Mutating a nanobody against a DUF305 domain-containing protein

The target is a DUF305 domain-containing protein from Hyphomicrobiales.

Target sequence: MSKFILAAAALVATCTTAMAQDAKQAPRGTESLPKACQDASPGQGMTGKAMEMGDMAAHSMSDMGEAQTASMKAMQDMDRTMRATHGIKDPDLAFVCGMIAHHLGAVAMSRIELQHGKDEQARSWAKKIIADQEKEISEFEAWANARAK

Starting nanobody, numbered sequentially like the target: DVQLVESGGGLVQPGGSLRLSCAASGRTFLTLSMGWFRQAPGKEREFVVAINFGFITDDAVSLEGRFTISRDNAKNTVYLQINSLRPEDTAVYYCASFTNTEVGDPKFEGDYTYWGQGTLVTVSS

Structure prediction before any mutation:
């Protein structure tokens, strides 16, 4: 969480604030992924559209519990990241990078279950999902990094 | 397993800024939640700031607004930005991480599995 006051390394650093602001391009959408996936992504595209969800999102969130809100955010982040991998030309790399994003989403939802859920069976599944999919994420990352060479 | 190495500590003036880095090596940085703790001379180690892994948002939890955390997954690195430094910020700063199978309080050091060696920040008067 970067606050604007953080960038107020105030007196002298102000000379470069404009340069950082001028590089205003939409995030590539793959910042949560390994370097090989980020480098392979062409950038911009669909994530360049700022979401006009202010009033609607605020209204929807006022009706949701904490776990539901967190799960929705995890799903939105996963969807944005998976969409960003569609620009990868190598179909094997695109699949692996997309699956990393998918698995990160599953891990996030499973952790939310462990934070808010009470049913022992569901919590048991969440723990297993985390363990299994983190192993796959590690394997996918290693493969992607080796391929990018 | 995961190895954490802090850098960027040093001597700074009151009111200044400093950015600490924590380089992680290991197989699962993408799924690690990361935190920073500090220990001032003669005091207990205390929580400074933490950030969840990848998709669990910008939900950084911070001791106060002068501390911000960020991560760069392409470089397997977590950053602590300290602004408006004060003499009471003098401490050894530790980077730490925990796994997603722990349901814990990010402010509780006992939930953190991996720890760096620490880097000293000194704020002179």
């Amino acid at each position: 969480m970067s606050k604007f006051i953080l960038a107020a390394a105030a007196l002298v650093a102000t000379c470069t604030t404009a340069m950082a602001q001028d590089a205003k391009q939409a995030p590539r959408g793959t910042e949560s992924l390994p370097k090989a996936c980020q480098d392979a992504s062409p950038g911009q595209g669909m994530t360049g559209k700022a979401m006009e969800m202010g009033d609607m999102a605020a209204h929807s969130m006022s009706d949701m519990g904490e776990a539901q809100t967190a799960s929705m955010k995890a799903m939105q982040d996963m969807d944005r990241t998976m969409r960003a991998t569609h620009g990868i030309k190598d179909p094997d790399l695109a699949f692996v990078c997309g699956m990393i994003a998918h698995h990160l989403g599953a891990v996030a939802m499973s952790r939310i279950e462990l934070q808010h859920g009470k049913d022992e069976q569901a919590r048991s599944w969440a723990k297993k999902i985390i363990a299994d999919q983190e192993k796959e994420i590690s394997e996918f990352e290693a493969w992607a990094n080796a391929r990018a060479k | 397993d995961v190895q954490l190495v802090e850098s960027g500590g040093g001597l700074v003036q009151p009111g200044g800024s400093l950015r600490l880095s924590c380089a992680a090596s290991g197989r699962t940085f993408l799924t690690l939640s990361m935190g920073w703790f500090r220990q001032a001379p003669g005091k207990e180690r205390e929580f400074v700031v933490a950030i969840n892994f990848g998709f669990i948002t910008d939900d950084a939890v911070s001791l106060e607004g002068r501390f911000t955390i960020s991560r760069d997954n392409a470089k397997n690195t977590v950053y602590l930005q300290i602004n408006s430094l004060r003499p009471e910020d003098t401490a050894v700063y530790y980077c730490a991480s925990f796994t997603n199978t722990e349901v814990g309080d990010p402010k509780f050091e006992g939930d953190y599995t991996y720890w760096g060696q620490g880097t000293l920040v000194t704020v002179s008067s």

All structures and changes in binding described here are predictions, not measurements.

1. Problem: How does R27L/L30K/N100E affect recognition of the target? Solution: Predicted recognition suffers greatly, so the starting design remains the current lead. In the binder's CDR1, R27 only grazes target S138, while L30 packs against target L33 and P34. In CDR3, N100 rests on target V107, R111 and I130 and hydrogen-bonds to E134. The mutant has no reliable pose, but lysine probably suits the greasy loop patch poorly, and glutamate may repel E134.

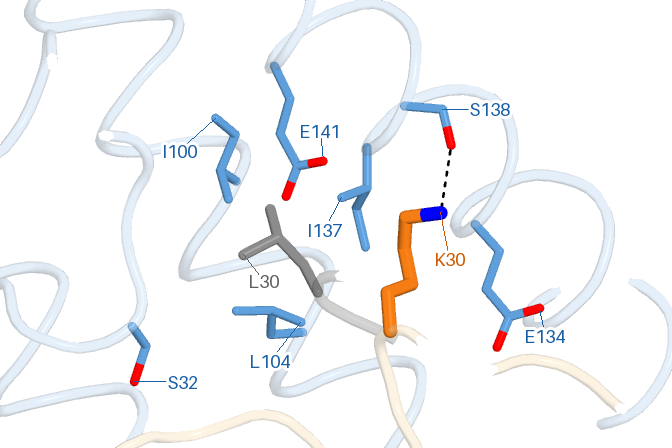
L30K near target S32, L104 and I137, with the old side chain gray, the new one orange and target residues blue. Throughout, dashed lines are the polar contacts of just the one model drawn; the description keeps to bonds found in a majority of the models.

2. Problem: What is the binding verdict on F53I/G54T/T57H/D58T? Solution: Unfavorable, with much weaker binding predicted. Of these CDR2 residues, F53 covers the target's helical L104, V107 and A108, G54 brushes target S32, and the other two make no lasting contact. The mutant cannot be placed confidently. Isoleucine may cover less of the hydrophobic patch, and threonine may restrict a loop that needs glycine's flexibility.

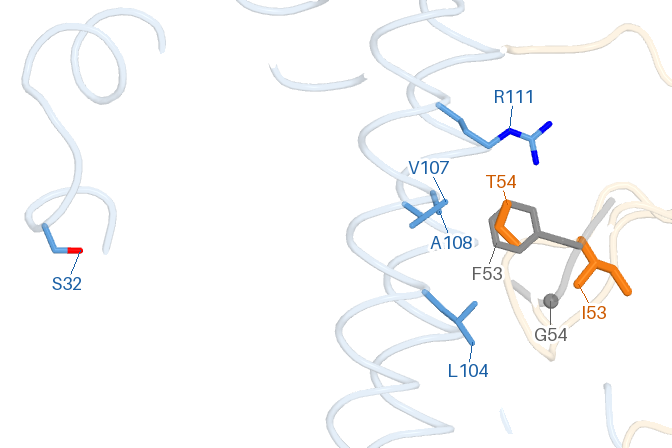
F53I and G54T with target S32, L104, V107 and A108.

3. Problem: Is the binder improved by T31S/G54S/F98L/N100Y? Solution: It appears not; modelled binding worsens sharply. The binder's T31, in CDR1, packs on target E134, whereas G54 and CDR3's F98 hardly reach the target. No dependable pose emerges. Serine at 31 gives up a packing methyl group, and tyrosine may be too bulky for the place where N100 bonds to E134.

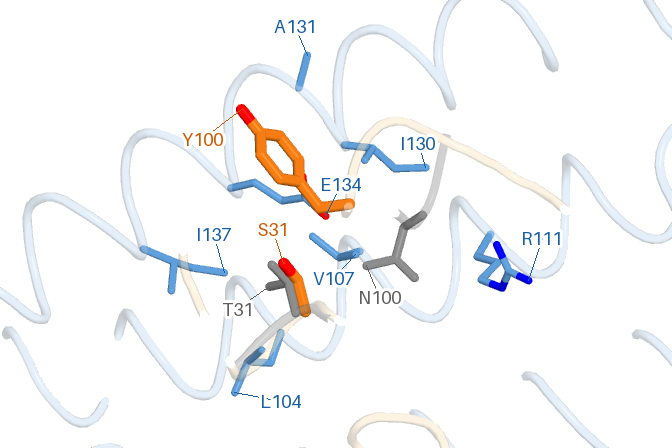
N100Y and T31S, overlaid on the earlier design's pose, with target V107, R111, I130 and E134.

4. Problem: Is F55W/N100Y expected to enhance or reduce affinity? Solution: It is expected to reduce it greatly. In CDR2, F55 nestles among target S32, D77, M78, T81, A101, L104 and G105. Such an enclosed site may lack room for tryptophan. However, the mutant's placement is uncertain and N100 is replaced again, so neither mutation can be blamed alone.

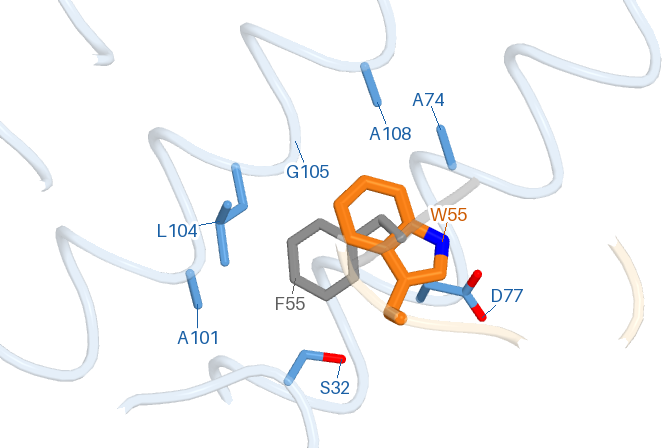
F55W, overlaid on the earlier design's pose, with target S32, D77, A101, L104 and G105.

5. Problem: Would S33D/I56G outcompete the current lead for the target? Solution: Yes, it is predicted to, and it becomes the current lead. Neither original residue holds a steady contact. Now D33, in CDR1, forms a salt bridge with target R111 and packs on target F4, while the backbone of G56, in CDR2, hydrogen-bonds to target S32. The pose shifts, letting binder R27 pair with target E134 and binder T28 pack on target I137. Charge pairing and a more pliable loop could both contribute.

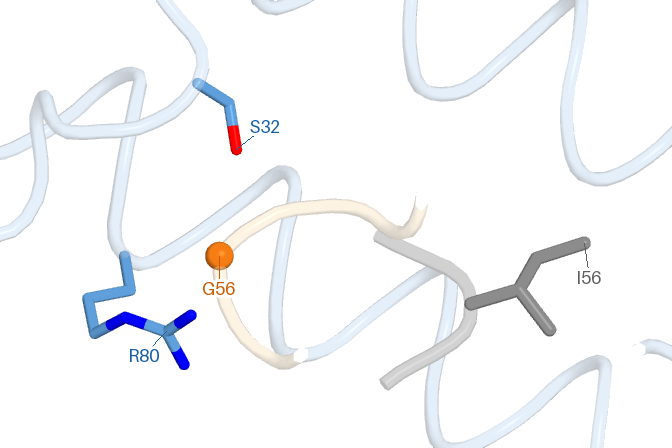
I56G near target S32 and R80, with the old binder overlaid on the new pose.

6. Problem: What does R27H/N52G/F53W/V103Y do to target recognition? Solution: Predicted recognition improves, and all four mutations are carried forward. H27 trades the salt bridge to target E134 for a hydrogen bond, and G52, in CDR2, loses asparagine's contact with target F4. W53 covers target L104, V107 and A108, where phenylalanine in the shifted pose met V107, A108 and R111. In CDR3, Y103 keeps valine's contacts with target L114 and Q115. Binder L30 also gains target E141, and F55 gains target T81. The larger aromatic surfaces may help, though neither is tested alone.

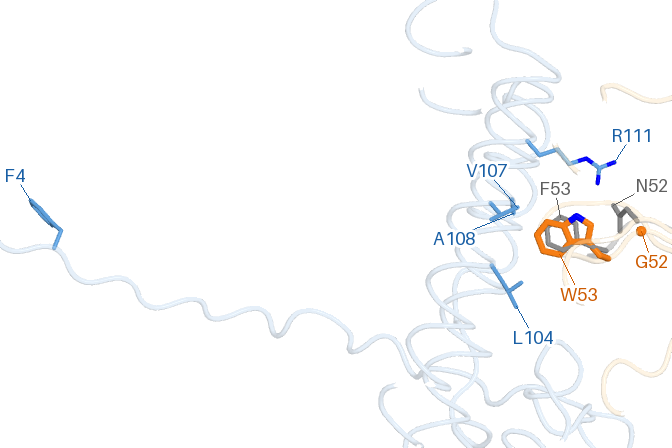
F53W and N52G with target F4, L104, V107, A108 and R111.

7. Problem: How is T28R/L30I/G56E/Y103T judged for binding? Solution: Unfavorably, as computed binding is far weaker and no pose is trustworthy. In the current lead, T28 packs on target I137 and hydrogen-bonds to E141, which L30 also touches, and the G56 backbone now bonds to target D77. Glutamate at 56 could repel that aspartate, arginine may crowd position 28, and isoleucine's branching may fit less well than leucine's. Threonine also removes the ring lying on target L114 and Q115.

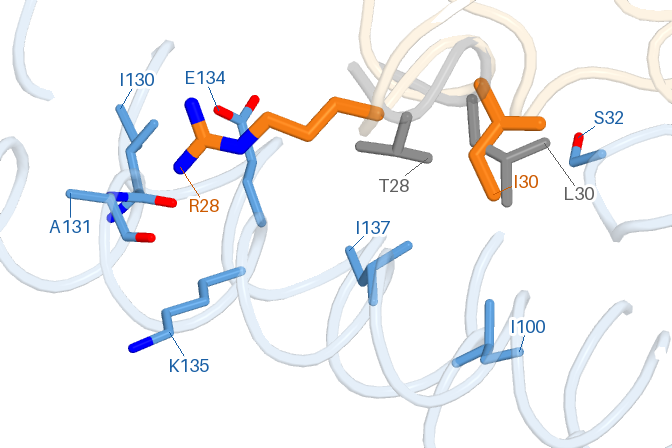
T28R and L30I, overlaid on the earlier design's pose, with target S32, I100, E134 and I137.

8. Problem: Does T28V/L30R/N100E make a better binder? Solution: Apparently not; predicted binding falls steeply, with no settled pose. Valine matches threonine's shape but lacks the hydroxyl to bond with target E141, and arginine puts a charge against target L33 and P34. N100 now hydrogen-bonds to both target R111 and E134. Its amide can donate and accept, whereas glutamate's carboxylate only accepts, so it probably cannot serve both partners.

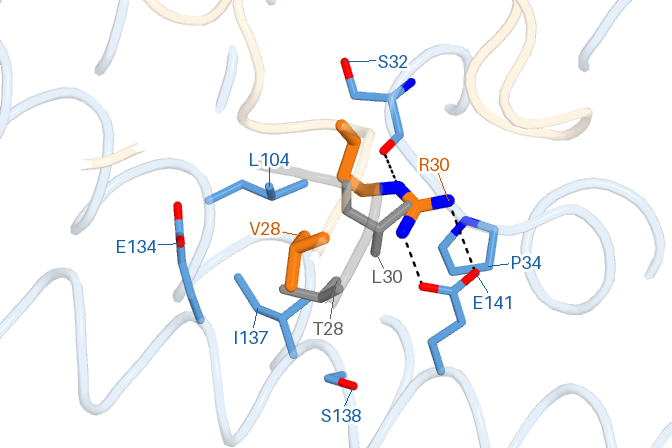
L30R and T28V with target P34, E134, I137 and E141.

9. Problem: Should L30E/N100P/Y103T raise or lower affinity? Solution: It is expected to lower it substantially. The mutant's position is unresolved, so the old contacts are the only guide. Glutamate at 30 would bring an acid near target E141. Proline cannot reproduce N100's hydrogen bonds and may bend CDR3, while threonine offers target L114 and Q115 less surface than tyrosine.

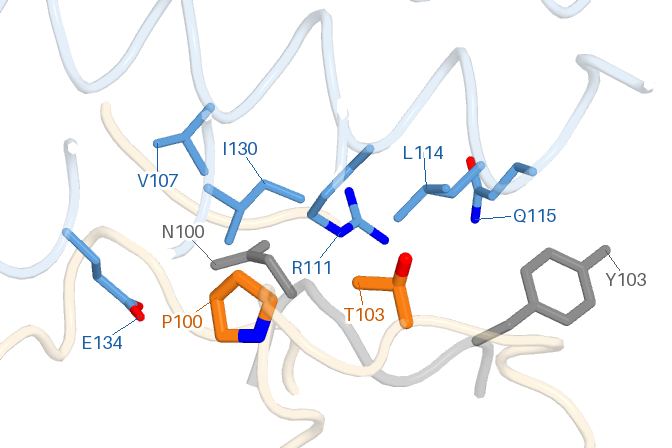
N100P and Y103T with target R111, L114, Q115 and E134.

10. Problem: Would G56H/T57S/F98Y/Y103R beat the current lead to the target? Solution: No, it is predicted to lose. H56 hydrogen-bonds to target K73 in place of glycine's bond to D77, S57 and Y98 make no steady contact, and R103 leaves target L114 and Q115. The pose moves, and N100 loses its hold on target V107 and R111. Binder T31 and W53 reach R111 and binder E102 pairs with target K127, but these gains apparently do not compensate.

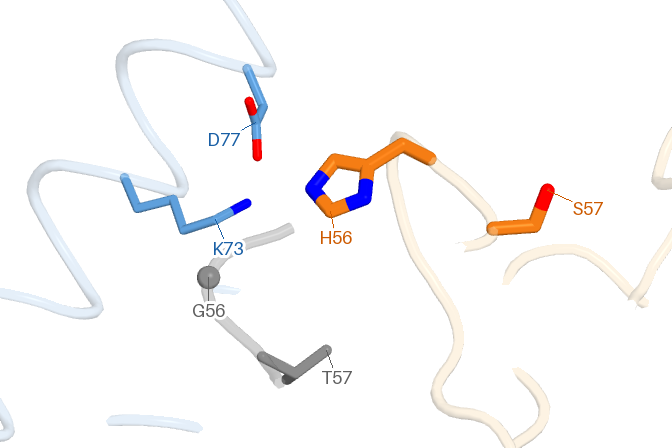
G56H and T57S near target K73 and D77, with the old binder overlaid on the new pose.

11. Problem: How well is the target recognized after F98R/G104R/D111G? Solution: Better, by prediction, and this mutant becomes the current lead. All three mutations lie in CDR3. R98 puts a positive charge near the target's R111, normally a liability, and binder positions 104 and 111 make no steady contact before or after. Binder T57 gains packing on target R111, but F55 loses target T81 and G56 loses its bond to target D77. These contacts do not explain the improvement.

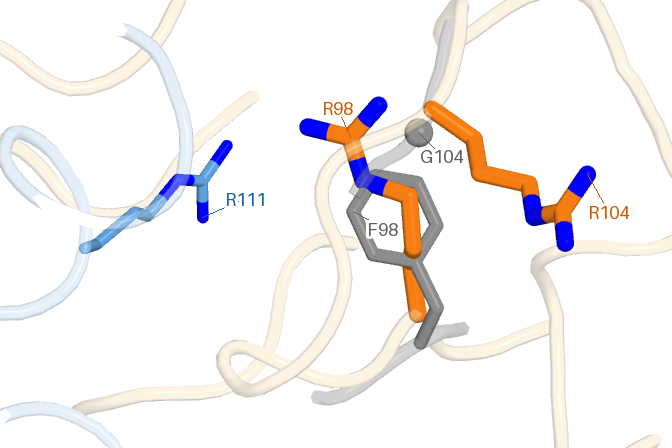
F98R and G104R with target R111.

12. Problem: What is the verdict on binding for L30H/G54T/N100D? Solution: Strongly unfavorable in the prediction, which yields no credible pose. Histidine is more polar than the leucine lying on target P34 and E141, and threonine adds bulk where G54 skims target D77. Aspartate keeps N100's shape but swaps a hydrogen-bond donor for a negative charge beside target E134, a plausible source of harm.

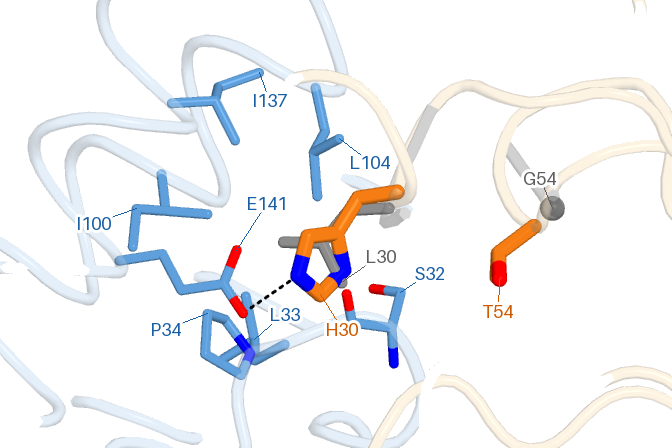
L30H and G54T with target S32, P34, L104 and E141.

13. Problem: Is T28I/T31L/Y103W an improvement? Solution: It appears not; modelled binding is much worse. I28 packs on target E134, giving up threonine's contact with I137 and hydrogen bond to E141. L31 spreads over target L104, V107, E134 and I137 but loses threonine's hydrogen bond to E134. W103 touches target Q115, just as tyrosine does. Added hydrophobic packing seems a poor exchange for hydroxyls that satisfy the two glutamates.

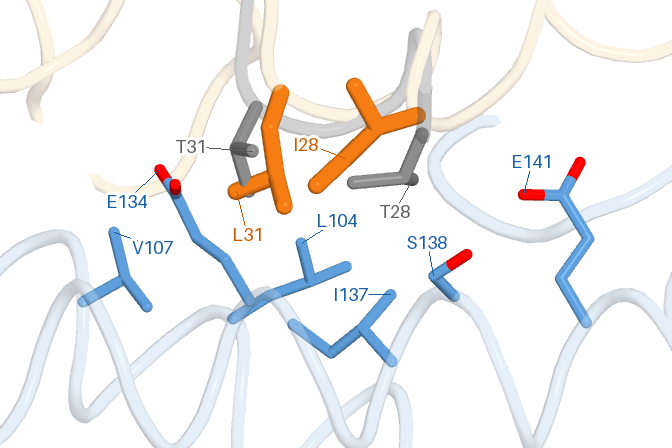
T31L and T28I with target L104, V107, E134, I137 and E141.

14. Problem: Is D33Q/F55I/T57W likely to strengthen or weaken affinity? Solution: It is expected to weaken it markedly. Neutral Q33 scarcely reaches target R111, so the salt bridge is gone. I55 stays in the pocket, adding target T81 and A101 but losing G105 and a backbone bond to D77. W57 packs on R111 as threonine does. Binder W53, G56 and N73 gain hydrogen bonds, while T28 leaves target I137. The lost charge pair and aromatic ring are reasonable suspects.

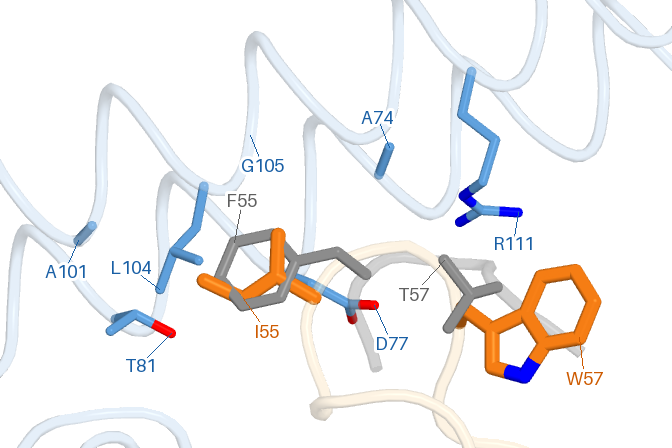
F55I and T57W with target D77, T81, A101, L104 and R111.

15. Problem: Could W53L/F55K/Y103S outcompete the current lead? Solution: No, it is predicted to lose by a wide margin, and its pose is indeterminate. Three aromatic rings disappear together. Leucine would cover less of target L104, V107 and A108, and serine may fall short of target Q115. Lysine would bury a charge beside target M78 and L104, a cost that nearby D77 may not offset.

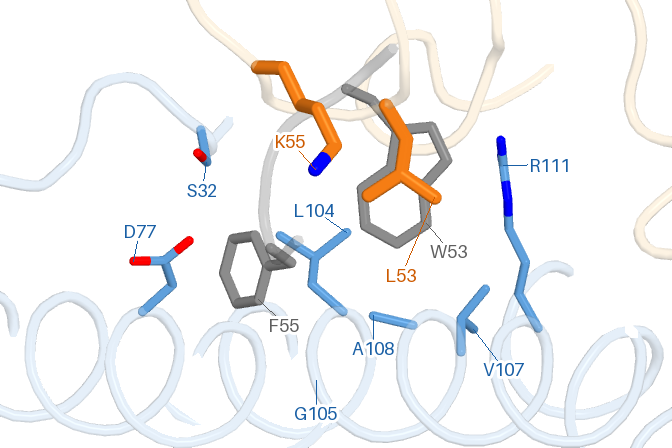
F55K and W53L, overlaid on the earlier design's pose, with target D77, L104, V107 and A108.

16. Problem: How does Y103V/Y112G change recognition? Solution: Predicted recognition suffers. V103 only brushes target L114, whereas tyrosine packs on target Q115. Binder position 112, in CDR3, has no steady contact either way, though glycine could loosen the loop. F55 regains target T81, but T57 leaves target R111 and binder R104 approaches that like charge. Tyrosine's reach at 103 probably helps, although this pair does not isolate it.

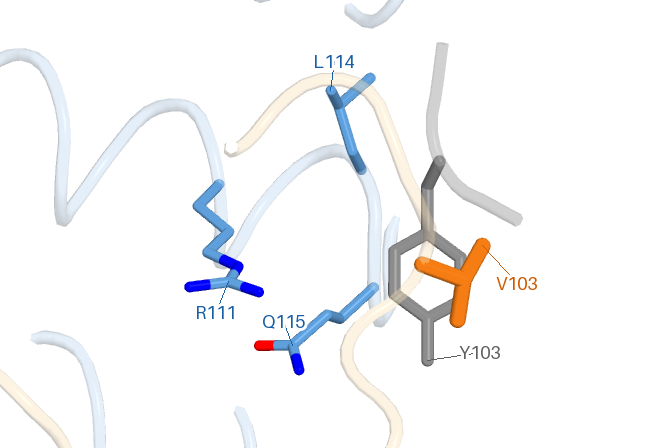
Y103V with target R111, L114 and Q115.

The best design is mutant 11, which carries R27H/S33D/N52G/F53W/I56G/F98R/V103Y/G104R/D111G. It is predicted to bind far better than the starting nanobody, with moderate confidence in the modelled interface.

Final sequence: DVQLVESGGGLVQPGGSLRLSCAASGHTFLTLDMGWFRQAPGKEREFVVAIGWGFGTDDAVSLEGRFTISRDNAKNTVYLQINSLRPEDTAVYYCASRTNTEYRDPKFEGGYTYWGQGTLVTVSS

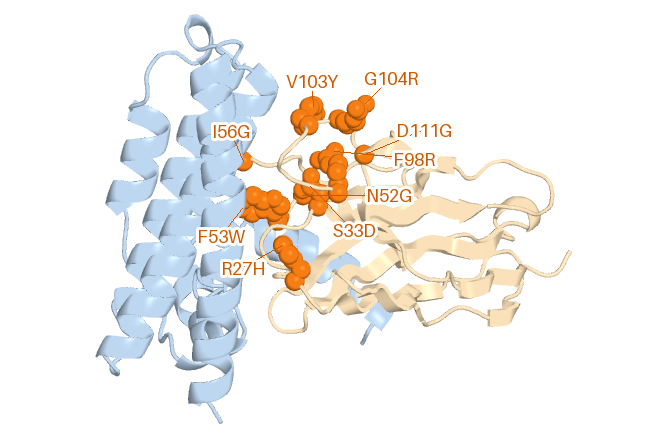
The final complex, with the target pale blue, the binder pale orange and side chains that differ from the start as orange spheres.

The predictions favor aromatic CDR2 residues on the target's hydrophobic helical surface: W53 over L104, V107 and A108, and F55 between M78, L104 and G105. Around the target's charges they favor precise polar partners: binder D33 for R111, N100 bridging R111 and E134, and T28 and T31 for E141 and E134. At the edges they favor binder L30 against target P34, Y103 against target Q115, and glycine at binder positions 54 and 56.

They disfavor charges at binder positions 30 and 55, acids or bulky rings at 100, smaller aliphatic residues at 53, and loss of the CDR1 hydroxyls. Because every mutant changes several residues, each of these preferences is an inference from combined effects.